The site on this TonB C-terminal domain-containing protein from Myxococcia poses a mixed chemical problem. It consists largely of loops, in which prolines and other nonpolar residues lie among charged side chains and exposed backbone. An antibody must cover the nonpolar surface while finding partners for the polar groups it shields from water.

The target sequence is: MTPPVLVAGPPLEYTQQALDREVEGVMVVECMVAVDGTVHACRVLKSLPFMDRTVVENLEHRRYKPATLGGKSLDVQYTFTIRLKIPR

The starting antibody Fv is: VH: EVQLVESGGGLVQPGGSLRLSCAASGFTYRGYSMHWVRQAPGKGLEWVAGINTNVDETYYADSVKGRFTISADTSKNTAYLQMNSLRAEDTAVYYCARASITRPYFLDYWGQGTLVTVSS VL: DIQMTQSPSSLSASVGDRVTITCRASQFVNSKYLAWYQQKPGKAPKLLIYGASSLQSGVPSRFSGSGSGTDFTLTISSLQPEDFATYYCQQVWNYPSTFGQGTKVEIK

Modelled complex:
Amino acid sequence: MTPPVLVAGPPLEYTQQALDREVEGVMVVECMVAVDGTVHACRVLKSLPFMDRTVVENLEHRRYKPATLGGKSLDVQYTFTIRLKIPR
Amino acid sequence: EVQLVESGGGLVQPGGSLRLSCAASGFTYRGYSMHWVRQAPGKGLEWVAGINTNVDETYYADSVKGRFTISADTSKNTAYLQMNSLRAEDTAVYYCARASITRPYFLDYWGQGTLVTVSS
Amino acid sequence: DIQMTQSPSSLSASVGDRVTITCRASQFVNSKYLAWYQQKPGKAPKLLIYGASSLQSGVPSRFSGSGSGTDFTLTISSLQPEDFATYYCQQVWNYPSTFGQGTKVEIK
């Protein structure tokens, strides 16, 4: 079984509130990666202040080469881990 | 007032190396991504590399991947472009530019550029 | 990679003319991620339009942008002598980011 592979997507954007509040840490988001390579049905498992919507939108802009099992593409529920940090 | 000042350009032989610097003033790299864009003589713009230290991400054009490395020293408010294995087609004016990370990475301020010439 | 193709490559126009420059992407580009730049000879580029249609601060209102999908347009409603420059579109939707090849505008 091969996992989804990122093909395209824009860089992650911070919200101004998250930047002003110096939000750092790890977000965990679970989404469906469809056979057409789109991302949808996202559920935030671990949140960061002011970032949930922006991160979900970023993930939903992504395009993936879908997961395969025995050469056949399939929908998979995939877990995304996103680390945010403030530069020193 | 926002300023970006590139330095480190010059004449180098094919296969050689150069390191470009982009010193920022009037803002800190916090909240911004930094980018290098080059322009060969008489030609258009080519985006080369970008760095966003807030999410530990670097990006490269295919033409430079594996040869160039972008980095930043936030304590010095300076971005760098390490250029190795230089080729004649790398000859260009190299601009540094910034983009806010709270929106798509549009290059809202640019330096004046530094010339890199790769020639035997 | 997404290729951006500008049309025309160059043009000449008189002061007061309406000028239209197009940018065509090889793949879908979300309009939020499309920009236009102006570059005058010997100078660094300057951001004019972001998000396909939003005017950057300090840019005269005679500049406007439109389009979506693969087709984007920059318009100068009444060309002025200071608009002599080369114009570039850029997509920042998919990295590596790419510019169009440029459109040189000459004023008669």
């Amino acid at each position: 079984m091969t996992p989804p592979v990122l093909v395209a997507g824009p860089p992650l954007e911070y919200t101004q509130q998250a930047l002003d509040r110096e939000v750092e840490g790890v977000m965990v988001v679970e989404c469906m990666v469809a056979v057409d390579g789109t991302v949808h049905a996202c559920r935030v498992l671990k949140s960061l202040p002011f970032m949930d919507r922006t991160v979900v939108e970023n993930l939903e802009h992504r395009r993936y080469k879908p997961a395969t099992l025995g050469g056949k593409s399939l929908d998979v529920q995939y877990t995304f881990t996103i680390r945010l940090k403030i530069p020193r | 007032e926002v300023q970006l000042v590139e330095s480190g350009g010059g004449l180098v032989q094919p296969g050689g190396s150069l390191r470009l610097s982009c010193a920022a003033s009037g803002f800190t790299y916090r909240g911004y991504s930094m980018h290098w864009v080059r322009q060969a003589p008489g030609k258009g713009l080519e985006w080369v590399a970008g760095i966003n230290t807030n999410v530990d991400e670097t990006y490269y054009a295919d033409s430079v991947k594996g040869r160039f490395t972008i980095s930043a020293d936030t304590s010095k408010n300076t971005a760098y472009l390490q250029m190795n294995s230089l080729r004649a087609e790398d000859t260009a004016v190299y601009y540094c530019a910034r983009a806010s990370i709270t929106r798509p990475y549009f290059l809202d301020y640019w330096g004046q550029g530094t010339l890199v010439t790769v020639s035997s | 990679d997404i290729q951006m193709t500008q049309s025309p490559s160059s043009l000449s126009a008189s002061v007061g003319d309406r000028v239209t420059i197009t940018c065509r992407a090889s793949q879908f580009v979300n309009s939020k991620y499309l920009a236009w730049y102006q570059q005058k000879p010997g100078k660094a580029p300057k951001l004019l339009i972001y998000g396909a249609s939003s005017l950057q601060s300090g840019v005269p209102s005679r500049f406007s942008g439109s389009g979506s999908g693969t087709d984007f347009t920059l318009t100068i409603s009444s060309l002025q002598p200071e608009d002599f420059a080369t114009y570039y579109c850029q997509q920042v939707w998919n990295y590596p980011s790419t510019f169009g090849q440029g459109t040189k505008v000459e004023i008669k």

All structures and binding effects here, however plausible, are computed rather than measured. Numbering is sequential along each chain. Antibody residues are marked VH or VL, and unmarked residues belong to the target. Each round mutates the best design so far and is compared with it.

Round 1, VH P104H + VL Y33W, is predicted to stabilize the complex. In CDR-H3, the proline only rests against target E13, whereas histidine hydrogen-bonds to it through both backbone and side chain. In CDR-L1, tryptophan gives up the tyrosine's hydrogen bond to E13 but extends its packing from P10 to P11 and E13. VH R103 and VH Y105 gain hydrogen bonds to the same loop, while the salt bridge from VH D56 to K85 is lost. Replacing proline frees a backbone NH, which may help, but the two contributions cannot be separated here. Both mutations are carried forward.

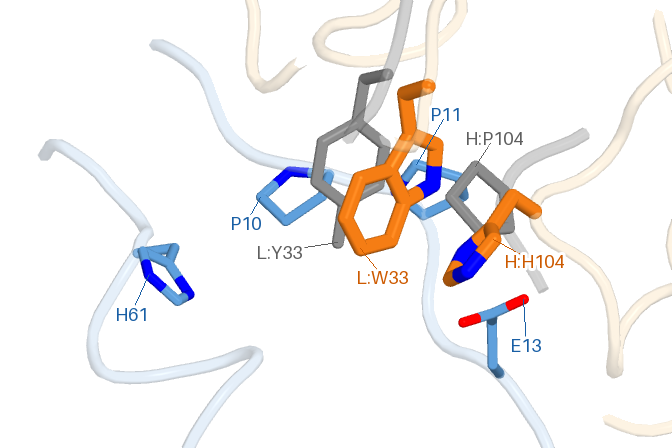
VH P104H + VL Y33W near target P10, P11, E13 and H61, with old side chains gray, new ones orange and target residues blue. Each close-up shows one of several predicted models, with close polar atoms joined by dashes; the text follows the consensus of the predictions, so the two can differ.

In round 2, VH T102R is predicted to be strongly deleterious. The CDR-H3 threonine fits against target Y14 and Q16 and hydrogen-bonds to Q16. The mutant cannot be placed reliably on the target, perhaps because arginine is too long for this spot. Threonine stays.

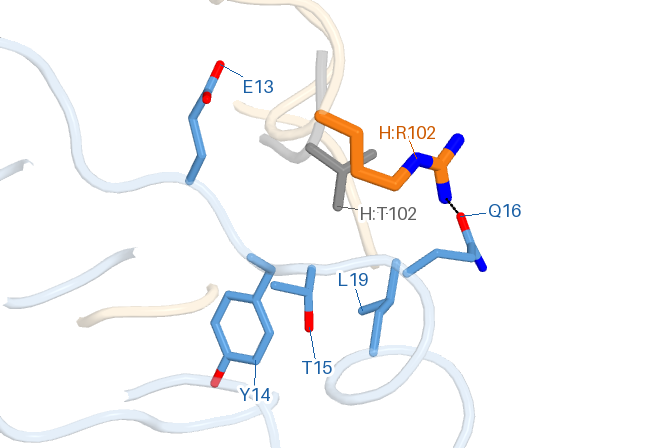
VH T102R beside target Y14, T15 and Q16.

Round 3 tests VH N54Q, which is predicted to be neutral. Both amides at this CDR-H2 position lie against target Y14 and P87 and share a main-chain hydrogen bond with K85. Glutamine adds packing against K85 without evident benefit and is not adopted.

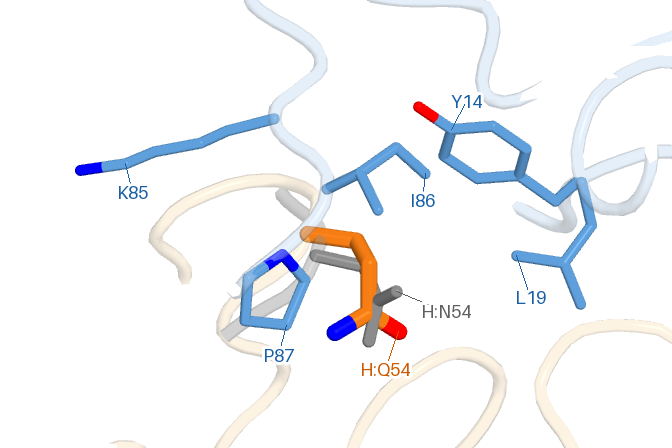
VH N54Q with target Y14, K85 and P87.

VH R30G + VH Y105V, in round 4, is predicted to destabilize the complex severely. The CDR-H1 arginine forms a salt bridge with target E22 and hydrogen-bonds to the backbone of L19 and D20. The CDR-H3 tyrosine covers P11 through E13 and bonds to the L12 backbone. Neither replacement can supply those polar interactions, and no dependable binding geometry emerges. Either loss could be responsible, and the pair is discarded.

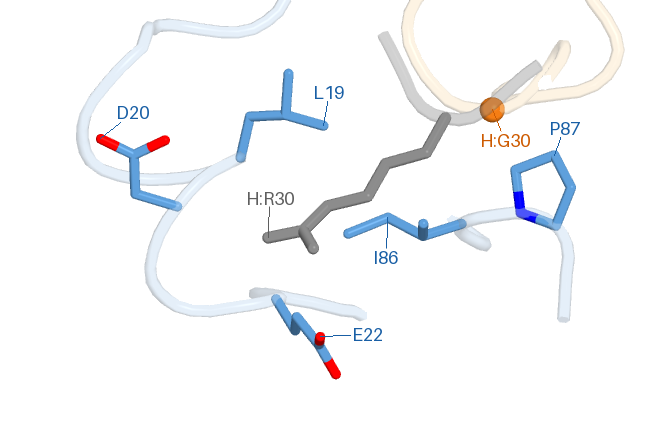
VH R30G laid onto the earlier design's pose, near target L19, D20 and E22.

Round 5 introduces VH T53E and is predicted to be beneficial. Threonine and glutamate alike only graze target K85 and P87 from CDR-H2, so direct contacts do not explain the gain. Longer-range attraction to K85 is one possibility. The mutation joins the best design so far.

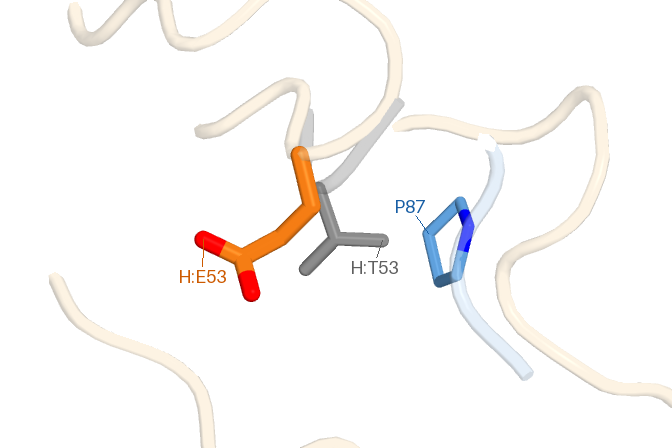
VH T53E next to target P87.

In round 6, VH N54G is predicted to destabilize the complex greatly. The main-chain bond to target K85 survives, but packing against Y14 and P87 disappears, and neighboring VH V55 loses contact with Y14 and L84. The backbone bond alone seems insufficient, and glycine's flexibility may also loosen the loop. The mutation is dropped.

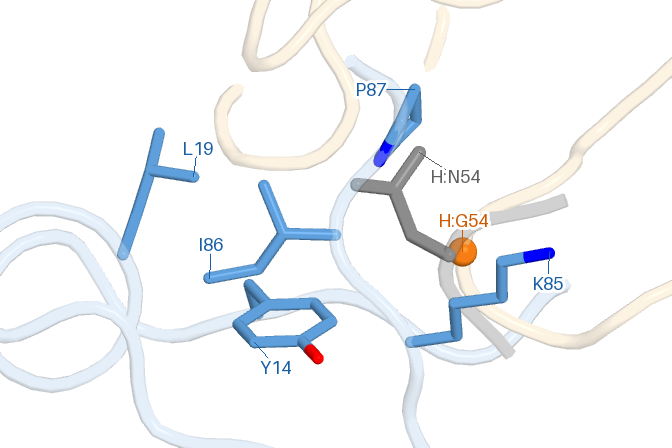
VH N54G among target Y14, K85 and P87.

For VH Y105E + VL W93Y, round 7, the prediction is strongly deleterious. Glutamate keeps only the contact with target P11, losing the tyrosine's hold on L12 and E13. In CDR-L3, the smaller ring leaves H61 and merely brushes G9 through P11. VH R103 also loses its bond to E13. Reduced aromatic coverage and a negative charge near E13 may both contribute. Neither mutation is kept.

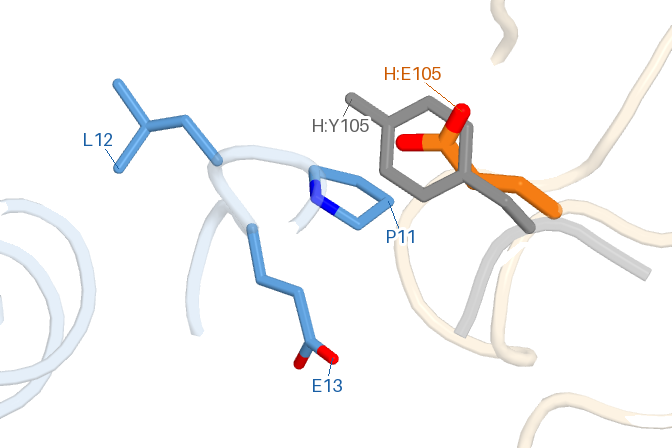
VH Y105E alongside target P11, L12 and E13.

Round 8, VH N54V + VL Y95K, is predicted to leave stability essentially unchanged. Valine preserves the packing on target Y14 and P87 and the main-chain bond to K85, suggesting that VH position 54 needs some bulk more than an amide. The CDR-L3 lysine loses the tyrosine's contact with P11 and its backbone bond to G9, while VL W33 gains contact with P10. Opposing effects could cancel, and the pair is not retained.

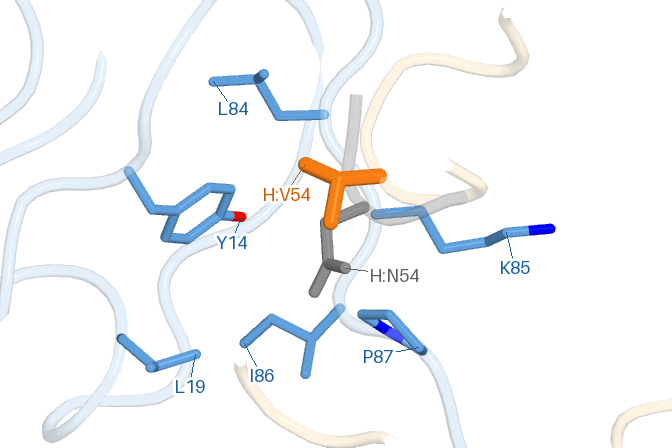
VH N54V with target Y14, L84, K85 and P87.

In round 9, VH Y29K + VH N52Q is predicted to be neutral. The CDR-H1 lysine gives up the tyrosine's contact with target P87, and either amide in CDR-H2 scarcely reaches L12. New CDR-H2 contacts with K85 and P87 may offset this loss and others at VH R30 and VH V55. The best design so far stands.

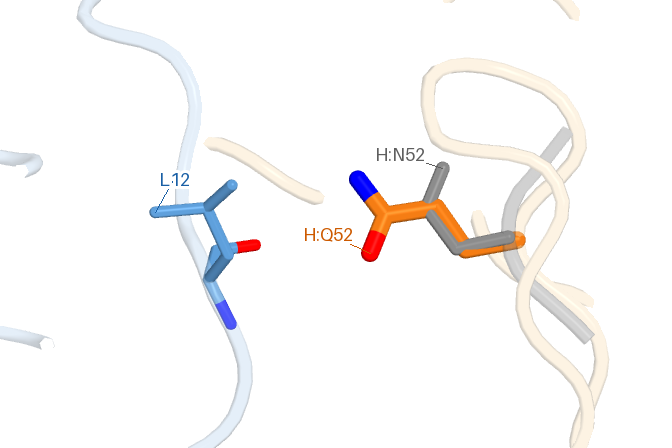
VH N52Q near target L12.

Round 10 repeats VH N54Q, now with VH E53 present, and no appreciable change in stability is predicted. Glutamine reproduces the asparagine's contacts with target Y14, K85 and P87. Elsewhere, VH R30 gains packing against E22 as VH Y29 leaves P87. Asparagine remains.

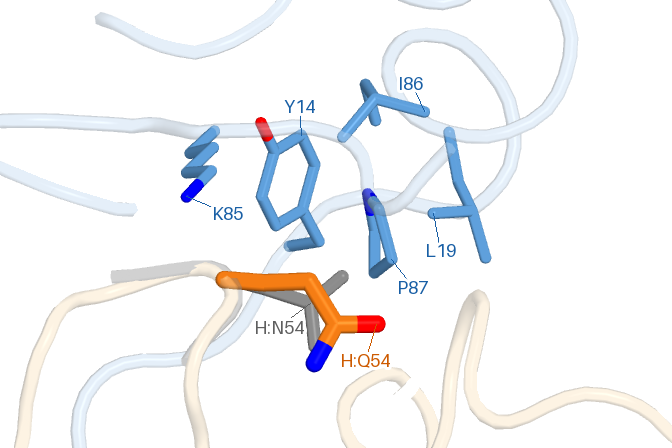
VH N54Q beside target Y14, K85, I86 and P87.

VL V92T, in round 11, is predicted to be neutral. Both similarly shaped side chains sit at the fringe of target P11, so the added hydroxyl in CDR-L3 probably has little to act on. The mutation is set aside.

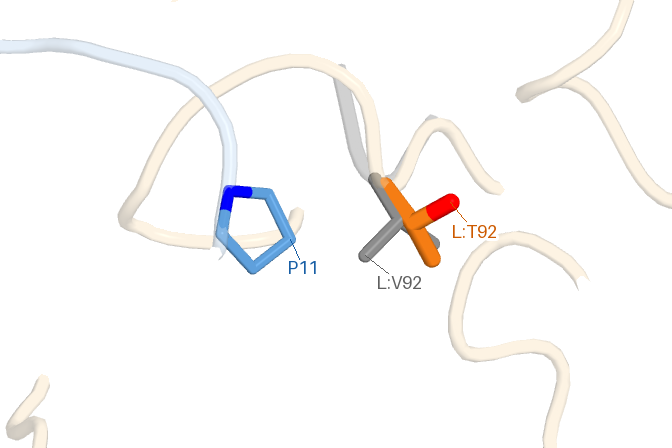
VL V92T next to target P11.

Round 12 makes VL W33V, which is predicted to destabilize the complex. Tryptophan spans target P11 and E13, whereas valine makes no lasting contact, and the backbone bond from VH R103 to E13 is lost too. Since the original tyrosine also reaches this loop, a large ring seems suited to the gap. Tryptophan is retained.

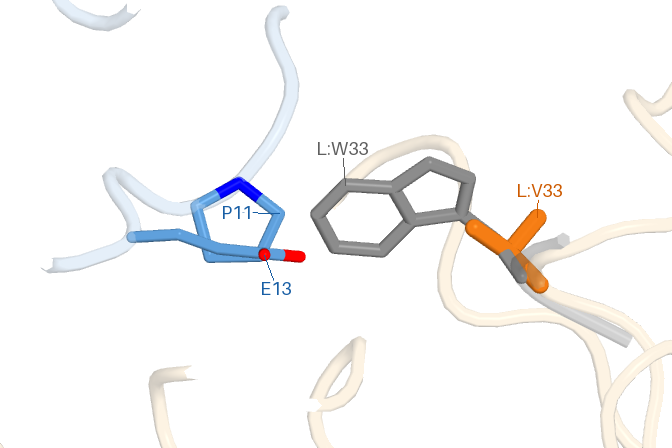
VL W33V with target P11 and E13.

In round 13, VH R30I + VH H104P is predicted to be highly deleterious. Isoleucine cannot replace the arginine's salt bridge to target E22, and proline lacks the donors with which histidine can bond to E13. The modelled complex is too uncertain to show new contacts, and the blame cannot be divided. Both mutations are rejected.

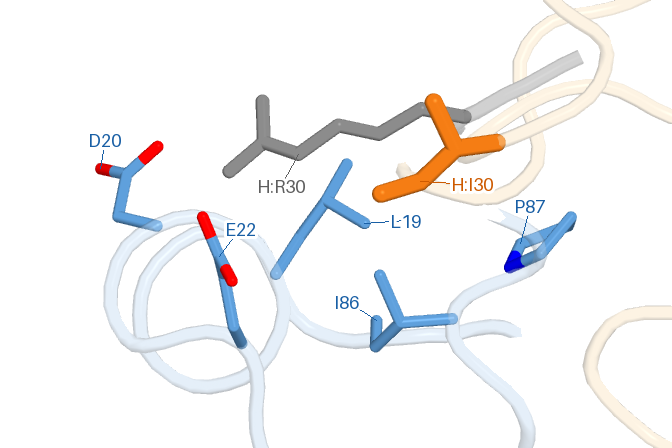
VH R30I near target L19, E22 and I86.

Round 14, VH G31F + VH H104K, is predicted to destabilize the complex markedly. The new contacts look favorable and do not explain this: phenylalanine in CDR-H1 meets target L19, while lysine keeps the backbone bond to E13 and forms a salt bridge with it. However, VH Y29 leaves P87, VH R30 loses its bond to L19 and VH V55 leaves L12, so the loops may be displaced. The pair is not carried forward.

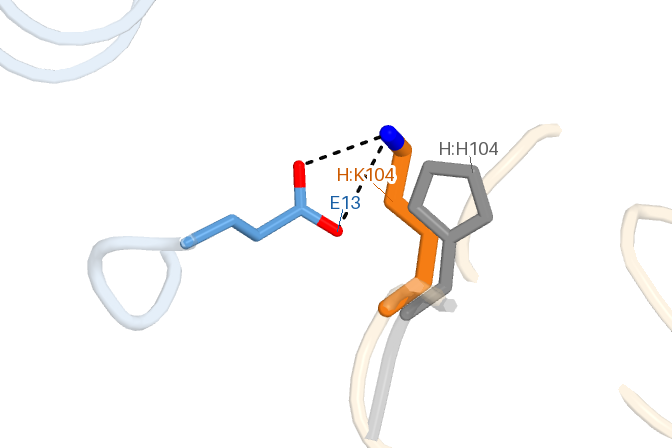
VH H104K beside target E13.

With VH E57K, round 15, a large destabilization is predicted. The CDR-H2 glutamate forms a salt bridge with target R62. Reversing its charge presumably turns attraction into repulsion, although the mutant yields no trustworthy arrangement to inspect. Glutamate stays.

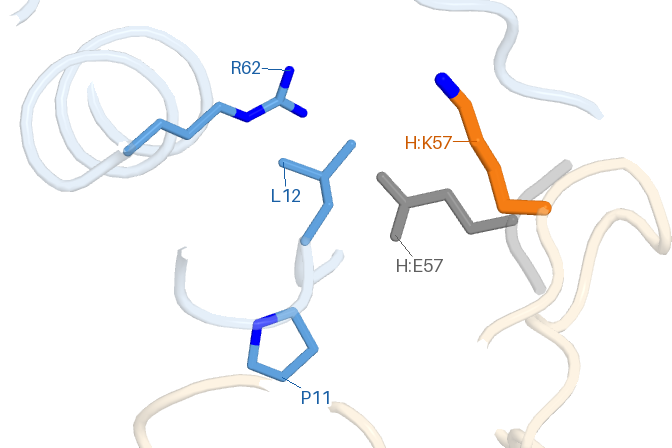
VH E57K laid onto the earlier design's pose, with target P11, L12 and R62.

Round 16 combines VH R30K + VH N54Q and is predicted to stabilize the complex. Lysine keeps the salt bridge to target E22 and the contact with I86, trading the arginine's hydrogen bond to the L19 backbone for packing against L19, E22 and P87. Glutamine preserves the asparagine's contacts. Because VH N54Q alone is predicted to be neutral in round 10, the gain probably comes from the lysine, alone or together with glutamine. Both are kept.

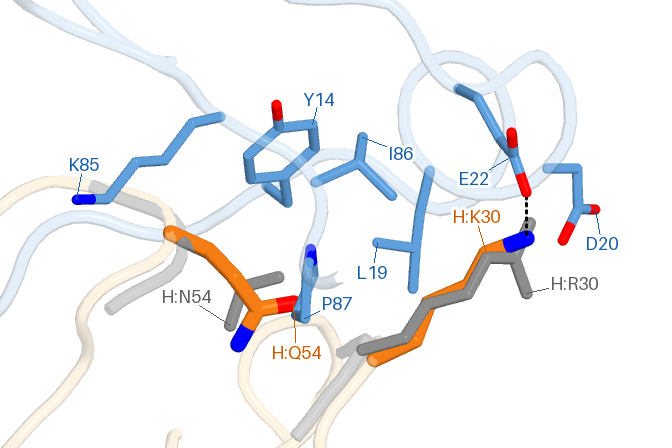
VH R30K + VH N54Q among target Y14, L19, E22, K85, I86 and P87.

The best design overall is VH R30K + VH T53E + VH N54Q + VH P104H + VL Y33W. Its complex is predicted to be far more stable than the starting one, and its interface is modelled with confidence.

Its sequence is: VH: EVQLVESGGGLVQPGGSLRLSCAASGFTYKGYSMHWVRQAPGKGLEWVAGINEQVDETYYADSVKGRFTISADTSKNTAYLQMNSLRAEDTAVYYCARASITRHYFLDYWGQGTLVTVSS VL: DIQMTQSPSSLSASVGDRVTITCRASQFVNSKWLAWYQQKPGKAPKLLIYGASSLQSGVPSRFSGSGSGTDFTLTISSLQPEDFATYYCQQVWNYPSTFGQGTKVEIK

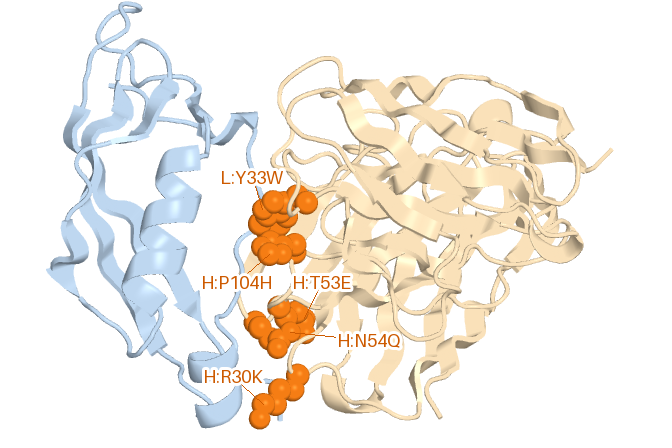
The whole final complex, with the target pale blue, the antibody pale orange and side chains that differ from the start as orange spheres.

Against this target, the predictions favor aromatic packing and backbone hydrogen bonds along the loop from G9 to Y14. VL W33 and VH Y105 cover P11 and E13, VL W93 meets P10 and H61, and CDR-H3 supplies hydrogen bonds, with compact VH T102 against Y14 and Q16 and VH H104 at E13. They also favor complementary charges: a cation at VH 30 for E22, preferably lysine, and glutamate at VH 57 for R62. Glutamate is favored at VH 53 too, despite little direct contact. VH 54 appears to need a side chain that reaches Y14 and P87, as asparagine, glutamine and valine all do.

The predictions argue against glycine at VH 54, arginine at VH 102, charge reversal at VH 57 and a small residue at VL 33. On the weaker evidence of paired mutations, they also discourage removing the charge at VH 30, the histidine at VH 104 or the ring at VH 105.